Side-chain replacements in a nanobody against a CoA-binding domain

The target was a CoA-binding domain-containing protein from the TACK group.

Target sequence: MVEVGKVAEDLRPFFEPSSIAVVGASRHVNKAGHVIFKNLAENKRKGLLRAELYPVNPKAKSILGFDCYPSLRRVPGPVELVVIVVPARLVPEIMRDAARKEARAIIIISPGFSEVGNHELEAAVVRIGRDAGMRILGPNCVGVFDP

Starting nanobody, numbered sequentially along the chain: QVQLVESGGGLVQAGDSLRLSCAASGRTSSLYAMAWFRQAPGKEREFVAAINRSGDSTYYADSVRGRFTISKDNAKNTVNLRMNSLKSEDTAIYYCAAGIIDFPFLRGALYFFNYWGQGTQVTVSS

Co-folded model of the target and the binder:
């Protein structure tokens, strides 16, 4: 738990990122990656999000009018916040790519960590983030998605 | 698929209280967080208060802590903001927002809220 106001500047990439990549964004309406990316895209069109917004998915060339990149490494320019919605087993690899991109903040939406007994995978993800100086939220951010 | 309608705004004097309400309709079962944001003329929209689905976890911006209270009325599917000890700097359009993800830490991050009301004006004269 981070105290509000005392560390607000260190956590600014979560609230006011300059750039966001959504790894696992999807065109398929019943996928979490679609719901997450659509929300961000709509808020950007409304002027409530000013960040550069990059969907990442190897199986798509565009998502909701945004150019889609096959990997985080292929995103042009810096990425300050990475939102991860891929299967849990793939998250450590994405975290390493985020570190190479010098991301400052990670949000893990993906389930499949300590809540299902995968404490070692969760510990690995936390260790990668700590070693690279990246702040992490998740991985137990779970909602019911009903498109 | 979710509609949010705010009410209760108005013109009041410094020191007064107001109660804002936000009625949610549609597919409200998918909502995990609700919040109030506000936007003063010429300023960015800023976080005020948030409440989780069950109503037992609340979060406030420092500028309103101790003066404002967010609550839910589960019977009416509404979220309320009681604003006490109003100051002229509280003058703003107040927006209700709802999200399909509850990250307590991110309740102040407006880009995670995908449903927004049209807003209700609160004007505090001194």
């Amino acid at each position: 738990m981070v105290e509000v106001g005392k560390v607000a500047e260190d956590l600014r990439p979560f609230f006011e990122p300059s750039s966001i990549a959504v790894v696992g964004a999807s065109r398929h309406v019943n996928k979490a990656g679609h719901v997450i990316f659509k929300n961000l895209a709509e808020n950007k069109r409304k002027g409530l999000l000013r960040a550069e917004l990059y969907p990442v998915n190897p199986k798509a060339k565009s998502i909701l009018g945004f150019d889609c990149y096959p990997s985080l490494r292929r995103v042009p320019g810096p990425v300050e916040l990475v939102v991860i919605v891929v299967p849990a087993r793939l998250v450590p690899e994405i975290m390493r790519d985020a570190a190479r991109k010098e991301a400052r903040a990670i949000i893990i939406i993906s389930p499949g960590f300590s809540e299902v007994g995968n404490h070692e995978l969760e510990a690995a993800v936390v260790r990668i983030g700590r070693d690279a100086g990246m702040r992490i939220l998740g991985p137990n951010c779970v909602g019911v998605f009903d498109p | 698929q979710v509609q949010l309608v705010e009410s209760g705004g108005g013109l009041v004097q410094a020191g007064d209280s107001l109660r804002l309400s936000c009625a949610a309709s549609g597919r409200t079962s998918s909502l995990y967080a609700m919040a109030w944001f506000r936007q003063a003329p010429g300023k960015e929209r800023e976080f005020v208060a948030a409440i989780n689905r069950s109503g037992d976890s609340t979060y406030y911006a420092d500028s309103v802590r101790g003066r404002f209270t967010i609550s839910k009325d589960n019977a009416k599917n509404t979220v309320n903001l009681r604003m006490n000890s109003l100051k002229s700097e509280d003058t703003a359009i107040y927006y209700c927002a709802a999200g399909i993800i509850d990250f307590p830490f991110l309740r102040g991050a407006l880009y995670f809220f995908n449903y927004w009301g049209q807003g209700t004006q609160v004007t505090v004269s001194s």

All structures and changes in binding described here were predicted by computation, and none was measured.

Design 1. The nanobody received methionine in place of Ser30 in CDR1 and glutamine in place of Asn114 in CDR3. The serine had grazed target Val144 and Asp146, while the asparagine had packed against target Asn39 and hydrogen-bonded to it through the backbone. Predicted affinity was lower than for the starting template. No reliable pose emerged, so the cause remained unclear.

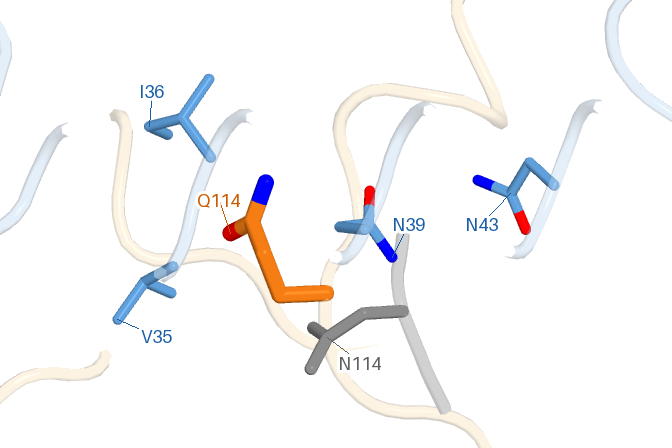
Glutamine in place of Asn114 near target Val35, Ile36, Asn39 and Asn43, with the old side chain gray, the new one orange and target residues blue. Throughout, dashed lines are the polar contacts of just the one model drawn; the discussion ignores those that don't recur across predictions.

Design 2. Tryptophan in place of Arg27 (CDR1) was paired with valine in place of Ala109 (CDR3). The arginine had hydrogen-bonded to the backbone of target Pro147, and the alanine had rested on target Phe15. The pair was predicted to weaken binding greatly. The pose was uncertain, though losing the arginine's flexible hydrogen-bond donor may have contributed.

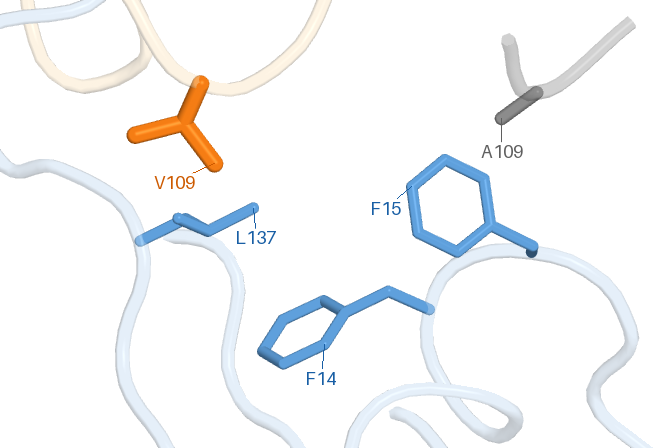
Valine in place of Ala109, laid onto the template's pose, with target Phe14, Phe15 and Leu137.

Design 3. This design had threonine in place of Ser30, at the fringe of the interface, and serine in place of Asn114, which had lain against target Asn39. Predicted binding was reduced. Both replacements were small and polar, and without a dependable pose neither could be singled out.

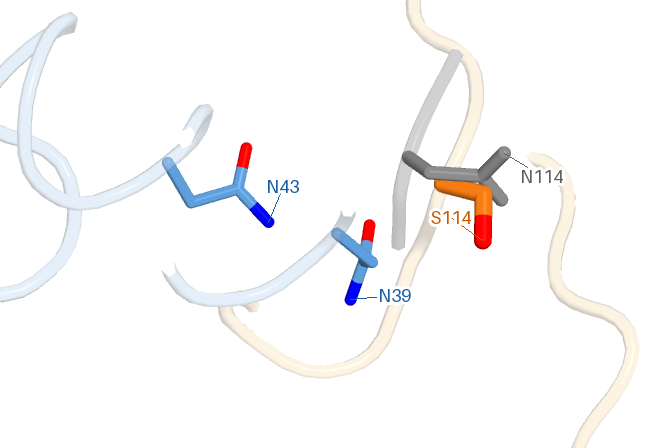
Serine in place of Asn114, with target Asn39 and Asn43.

Design 4. CDR3 took lysine in place of Leu106 and aspartate in place of Phe112. The leucine had packed against target Phe14, Ile107 and Leu137; the phenylalanine had also met Ile107, with its backbone bonded to target Asn39. Predicted affinity was far lower, and the pose could not be settled. Charged groups give up water reluctantly, which probably made them poor partners for this nonpolar surface.

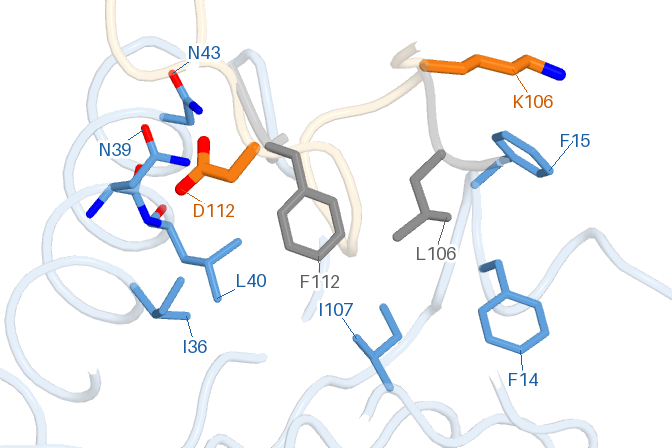
Lysine in place of Leu106 and aspartate in place of Phe112, laid onto the template's pose, with target Phe14, Ile36, Leu40 and Ile107.

Design 5. Valine in place of Arg27, the donor to target Pro147, accompanied leucine in place of Ala109, the neighbor of target Phe15. Together they were predicted to diminish binding sharply, and no trustworthy pose was found. As in design 2, the loss of arginine could not be separated from crowding at position 109.

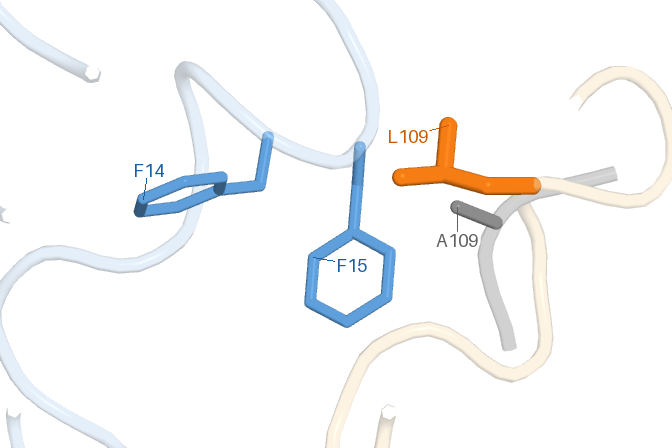
Leucine in place of Ala109, with target Phe14 and Phe15.

Design 6. The replacements were alanine in place of the peripheral Ser30 and arginine in place of Tyr111 in CDR3. The tyrosine had sat among target Phe14, Phe15, Pro17, Leu40 and Leu49, hydrogen-bonding to the Phe14 backbone, while its own backbone bonded to target Asn39 and Asn43. Predicted binding was greatly reduced. The pose was unresolved, but a charge in this hydrophobic pocket was a likely liability.

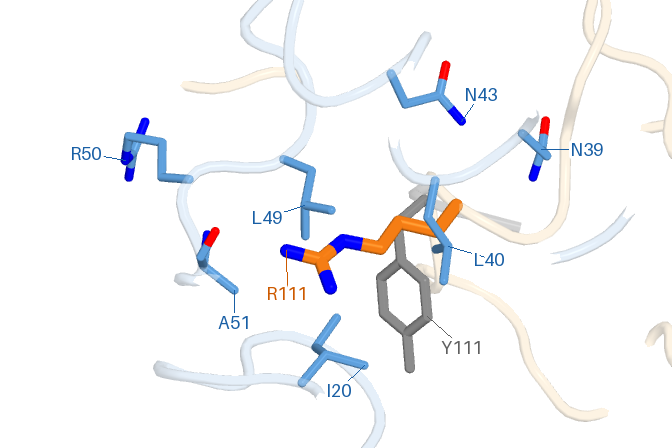
Arginine in place of Tyr111, laid onto the template's pose, with target Ile20, Leu40, Asn43 and Leu49.

Design 7. Isoleucine in place of Ala109 came with tyrosine in place of Phe113, both in CDR3. The alanine had touched target Phe15, and the phenylalanine had engaged target Asn43 only through its backbone. This combination was predicted to boost binding greatly and became the template. Ile109 reached target Phe14 as well as Phe15, Tyr113 kept the backbone bond, and binder Phe112 gained target Leu40. Fuller nonpolar packing may have helped, although valine and leucine at 109 had fared badly alongside Arg27 replacements, and the tyrosine's share was unknown.

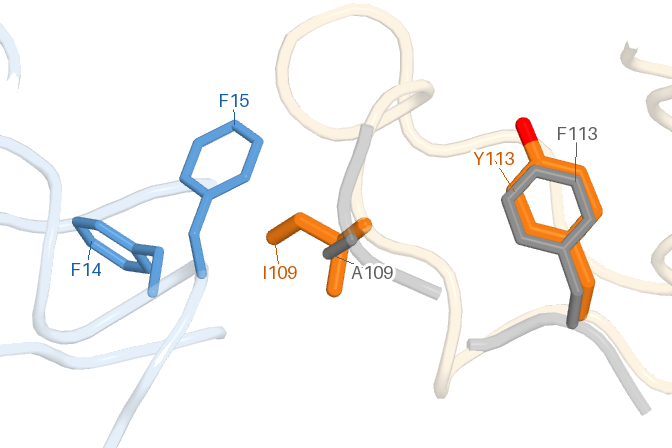
Isoleucine in place of Ala109 and tyrosine in place of Phe113, with target Phe14 and Phe15.

Design 8. The new template received aspartate in place of Ser30, which had brushed target Asp146, and phenylalanine in place of Tyr113, whose backbone had bonded to target Asn43. Predicted affinity was much lower, with no convincing pose. Repulsion between the aspartates was possible, but every Ser30 variant had lost ground whatever its charge, and the missing hydroxyl at 113 might also have mattered.

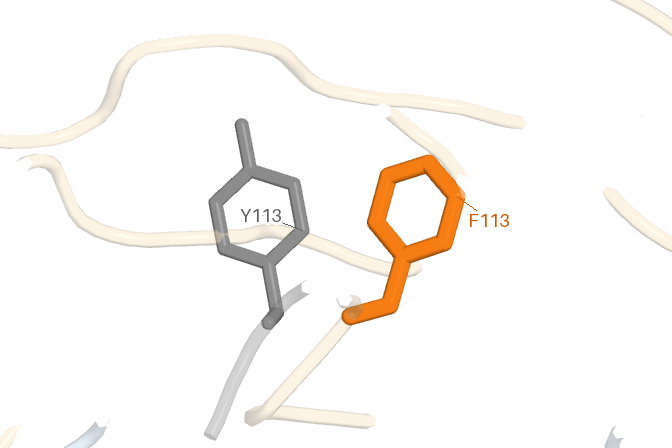
Phenylalanine in place of Tyr113, with no target residue close enough to be drawn.

Design 9. Glutamate in place of Ile100 and tyrosine in place of Phe105 were introduced into CDR3. In the template, the isoleucine had packed on target Val35 and the phenylalanine had only skimmed target Leu137. Predicted binding was improved, and both were carried forward. The pose shifted: Tyr105 hydrogen-bonded to the backbone of target Ile108 and packed along Leu137, Gly138 and Pro139, while Glu100 had no lasting contact. The tyrosine's anchorage plausibly outweighed the packing lost by binder Ile100, Ile101 and Leu106.

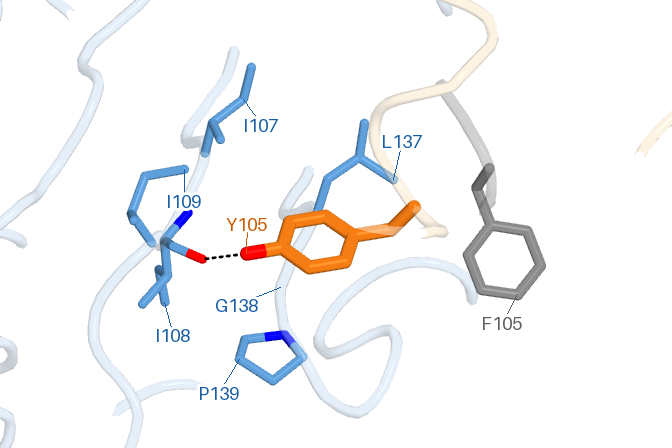
Tyrosine in place of Phe105, with target Ile108, Leu137, Gly138 and Pro139.

Design 10. Lysine in place of Leu106 was combined with arginine in place of Tyr111. The leucine had leaned on target Ile107, and the tyrosine had filled the pocket now lined by target Pro17, Ile20, Leu40 and Leu49. These replacements were predicted to weaken binding severely. No pose could be trusted, but the result agreed with designs 4 and 6 in suggesting that these nonpolar sites disfavored charge.

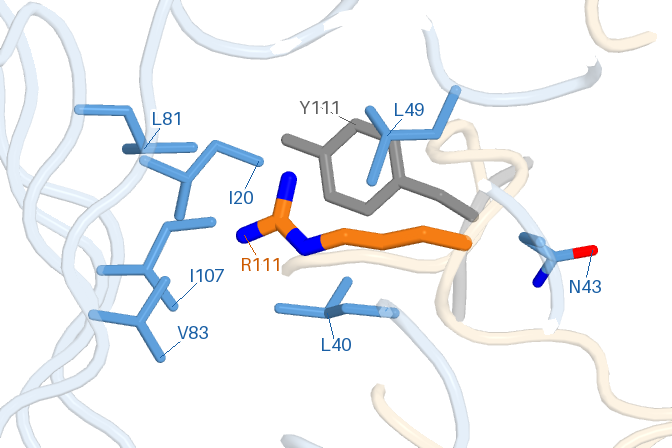
Arginine in place of Tyr111, laid onto the template's pose, with target Ile20, Leu40, Leu49 and Leu81.

Design 11. CDR3 carried leucine in place of Ile101, which had lightly touched target Val35, Ile36 and Asn39, and phenylalanine in place of Tyr111, which had bonded to the target Phe14 backbone. Predicted binding was essentially unchanged, and the template stayed. Leu101 packed on Val35 and Ile36. Phe111 lacked the hydroxyl's bond but added target Phe14, Phe15 and Leu81 to its packing, and binder Asn114 lost a bond to Asn39. Nonpolar gains may have balanced polar losses.

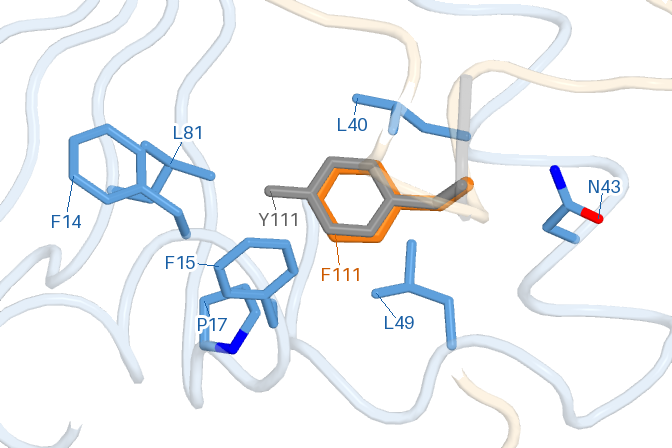
Phenylalanine in place of Tyr111, with target Phe14, Phe15, Pro17, Leu40, Leu49 and Leu81.

Design 12. Proline in place of Tyr105 joined phenylalanine in place of Tyr111. The tyrosines had hydrogen-bonded to the backbones of target Ile108 and Phe14, respectively. Predicted affinity was lower. In a shifted pose, Phe111 still occupied its pocket, but Pro105 made only glancing contacts around target Leu137. Giving up both hydroxyls together may have been too costly.

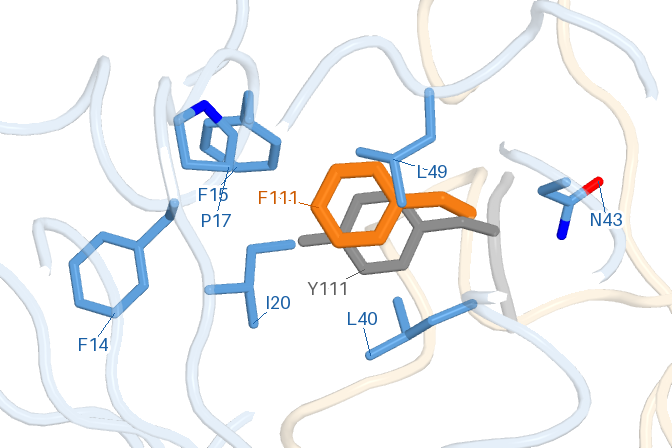
Phenylalanine in place of Tyr111, with target Phe14, Phe15, Pro17, Ile20, Leu40 and Leu49.

Design 13. Here the replacements were glycine in place of Ile101, loosely set against target Val35, Ile36 and Asn39, and aspartate in place of Tyr105, which had covered target Leu137 to Pro139. They were predicted to diminish binding greatly. The pose moved, with Gly101 just reaching Val35 and Asp105 packing on target Val142. The charge probably suited the tyrosine's site poorly, and glycine may have loosened the loop.

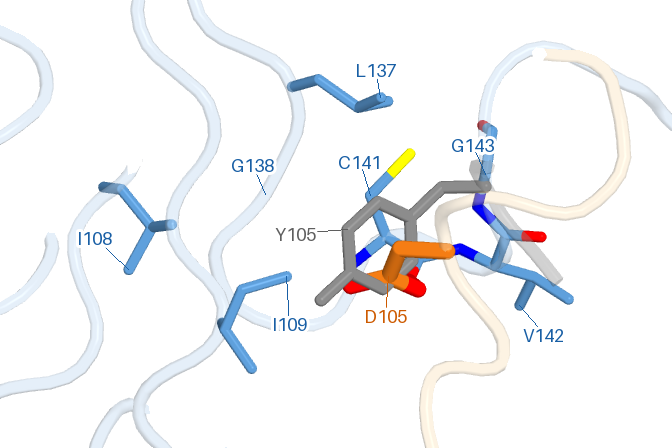
Aspartate in place of Tyr105, with target Ile108, Leu137, Gly138 and Val142.

Design 14. Valine in place of Phe103 in CDR3 was tested with glycine in place of Tyr111. The phenylalanine had packed on target Ile109, and the tyrosine had occupied the pocket by target Leu40. Predicted binding was reduced. The nanobody repositioned, Val103 found no stable partner, and Gly111 retained only the backbone bond to target Asn43. Removing both rings probably left hydrophobic surface unfilled.

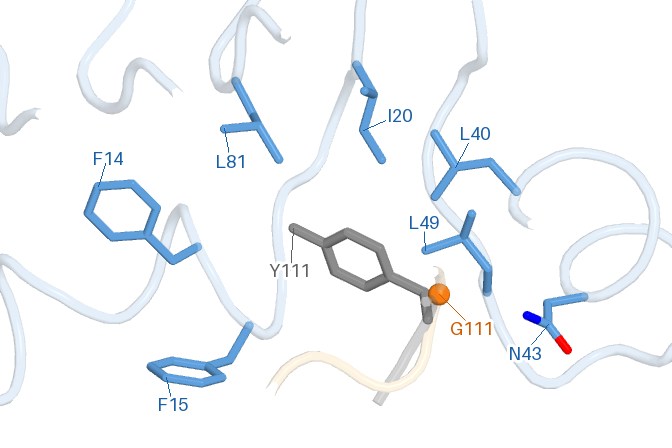
Glycine in place of Tyr111, with target Phe14, Ile20, Leu40, Leu49 and Leu81.

Design 15. Proline in place of Tyr105, the partner of target Ile108, was paired with tyrosine in place of Arg107, a CDR3 residue without persistent target contact. Predicted affinity was about the same, so neither was kept. In an altered pose, Pro105 packed on target Leu137 and Tyr107 stayed disengaged. Binder Phe103, Tyr111 and Phe112 gained target Gly138, Phe15 and Leu40, respectively, which perhaps compensated for the lost tyrosine.

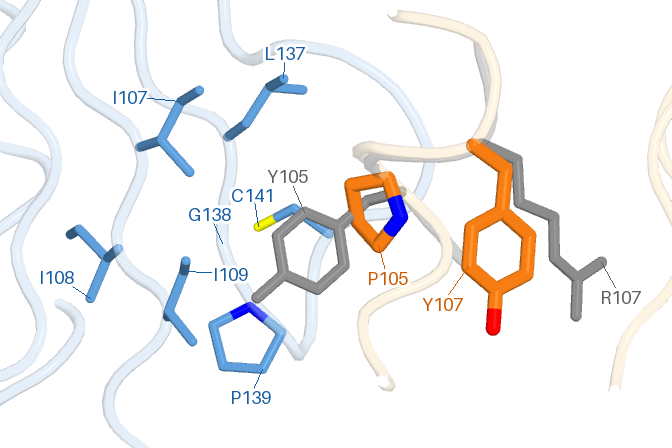
Proline in place of Tyr105 and tyrosine in place of Arg107, with target Ile107, Ile108, Leu137, Gly138 and Pro139.

Design 16. CDR3 received leucine in place of Gly108 and tryptophan in place of Asn114. The glycine had grazed target Phe15; the asparagine had hydrogen-bonded to target Asn39 and, through its backbone, to target Lys46. The pair was predicted to weaken binding. Leu108 packed on Phe15 and Trp114 on Asn39, but binder Tyr105 lost its hold on target Ile108 and Gly138. The added bulk may have disturbed the seating of the loop.

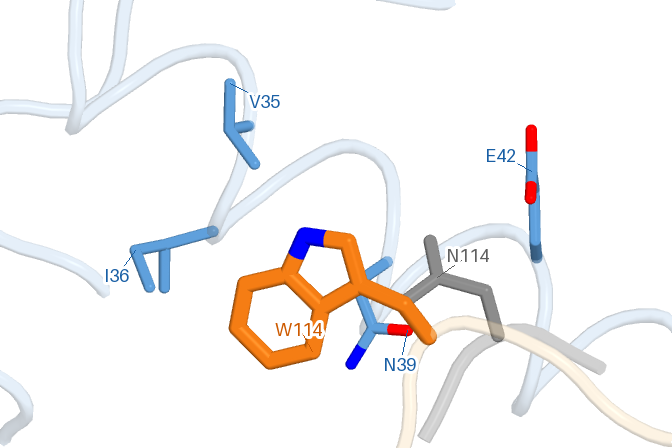
Tryptophan in place of Asn114, with target Val35, Ile36, Asn39 and Glu42.

Design 17. The same positions took arginine in place of Gly108, beside target Phe15, and alanine in place of Asn114, the partner of target Asn39 and Lys46. This design was predicted to strengthen binding and became the template. Arg108 packed on target Pro147, Ala114 made only faint contact, and binder Phe112 regained target Leu40. The arginine's long reach may have offset both the lost hydrogen bonds and a new like-charge approach between binder Asp62 and target Glu3, though neither replacement was tested alone.

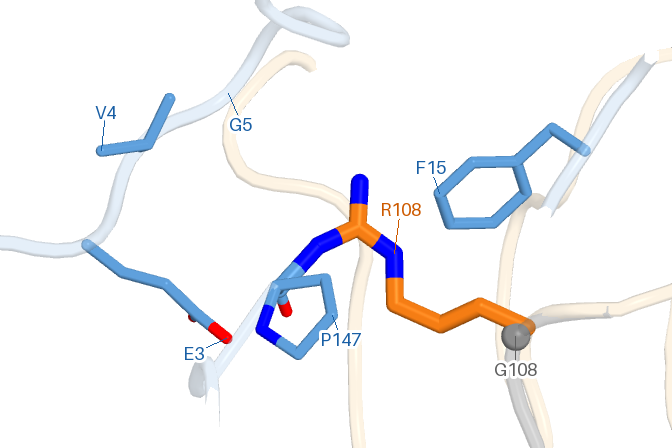
Arginine in place of Gly108, with target Glu3, Val4, Phe15 and Pro147.

Design 18. Proline in place of Leu110, which had packed on target Leu48, accompanied phenylalanine in place of Tyr111, which had bonded to the target Phe14 backbone. Predicted affinity was lower. Phe111 packed broadly and binder Glu100 formed a salt bridge with target Lys38, but Pro110 scarcely met Leu48 and binder Phe112 left target Leu40. Since phenylalanine had been tolerated in design 11, the proline was the likelier cause.

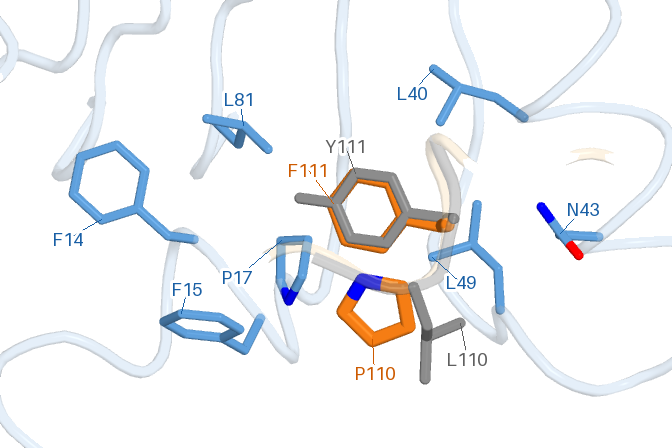
Proline in place of Leu110 and phenylalanine in place of Tyr111, with target Phe14, Phe15, Leu40, Asn43 and Leu49.

Design 17 was the best overall, with a confidently modelled interface and much higher predicted affinity than the starting nanobody. It carried Glu100, Tyr105, Arg108, Ile109, Tyr113 and Ala114.

Final sequence: QVQLVESGGGLVQAGDSLRLSCAASGRTSSLYAMAWFRQAPGKEREFVAAINRSGDSTYYADSVRGRFTISKDNAKNTVNLRMNSLKSEDTAIYYCAAGEIDFPYLRRILYFYAYWGQGTQVTVSS

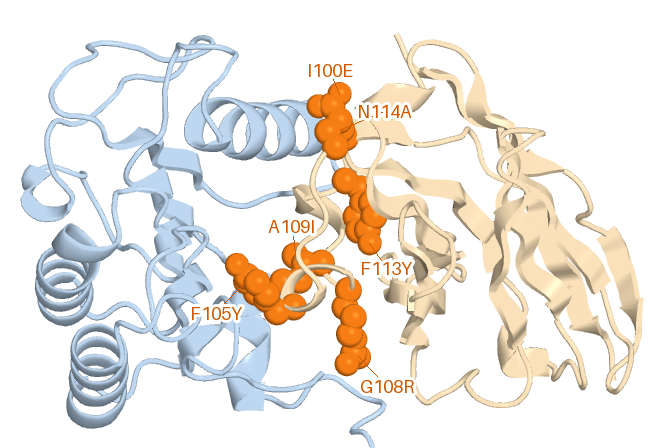
The final complex, with the target pale blue, the nanobody pale orange and the side chains that differ from the start as orange spheres.

The predictions favored a CDR3 that spread nonpolar side chains over the target's hydrophobic surface and secured them with hydrogen bonds involving backbone. Binder position 111 called for an aromatic ring, tyrosine or possibly phenylalanine, among target Pro17, Ile20, Leu40 and Leu49. Tyrosine at 105 suited target Ile108 and Leu137 to Pro139, though proline was tolerated in one pairing. Binder Phe103 covered target Ile109, Leu106 and Phe112 shared target Ile107, Ile109 met target Phe15, and Leu110 met target Leu48. The binder backbone from 111 to 113 bonded to target Asn39 and Asn43. Around this core, binder Arg108 reached target Pro147, and framework Glu44, Arg45 and Trp116 engaged target Arg50 and Leu48.

The predictions disfavored designs with charge at binder positions 105, 106, 111 or 112, small residues at 103 and 111 together, proline at 110, or leucine at 108 with tryptophan at 114. Every design that altered Arg27 or Ser30 also had lower predicted affinity. Because all replacements came in pairs, these preferences were firmer for the combinations than for any single residue.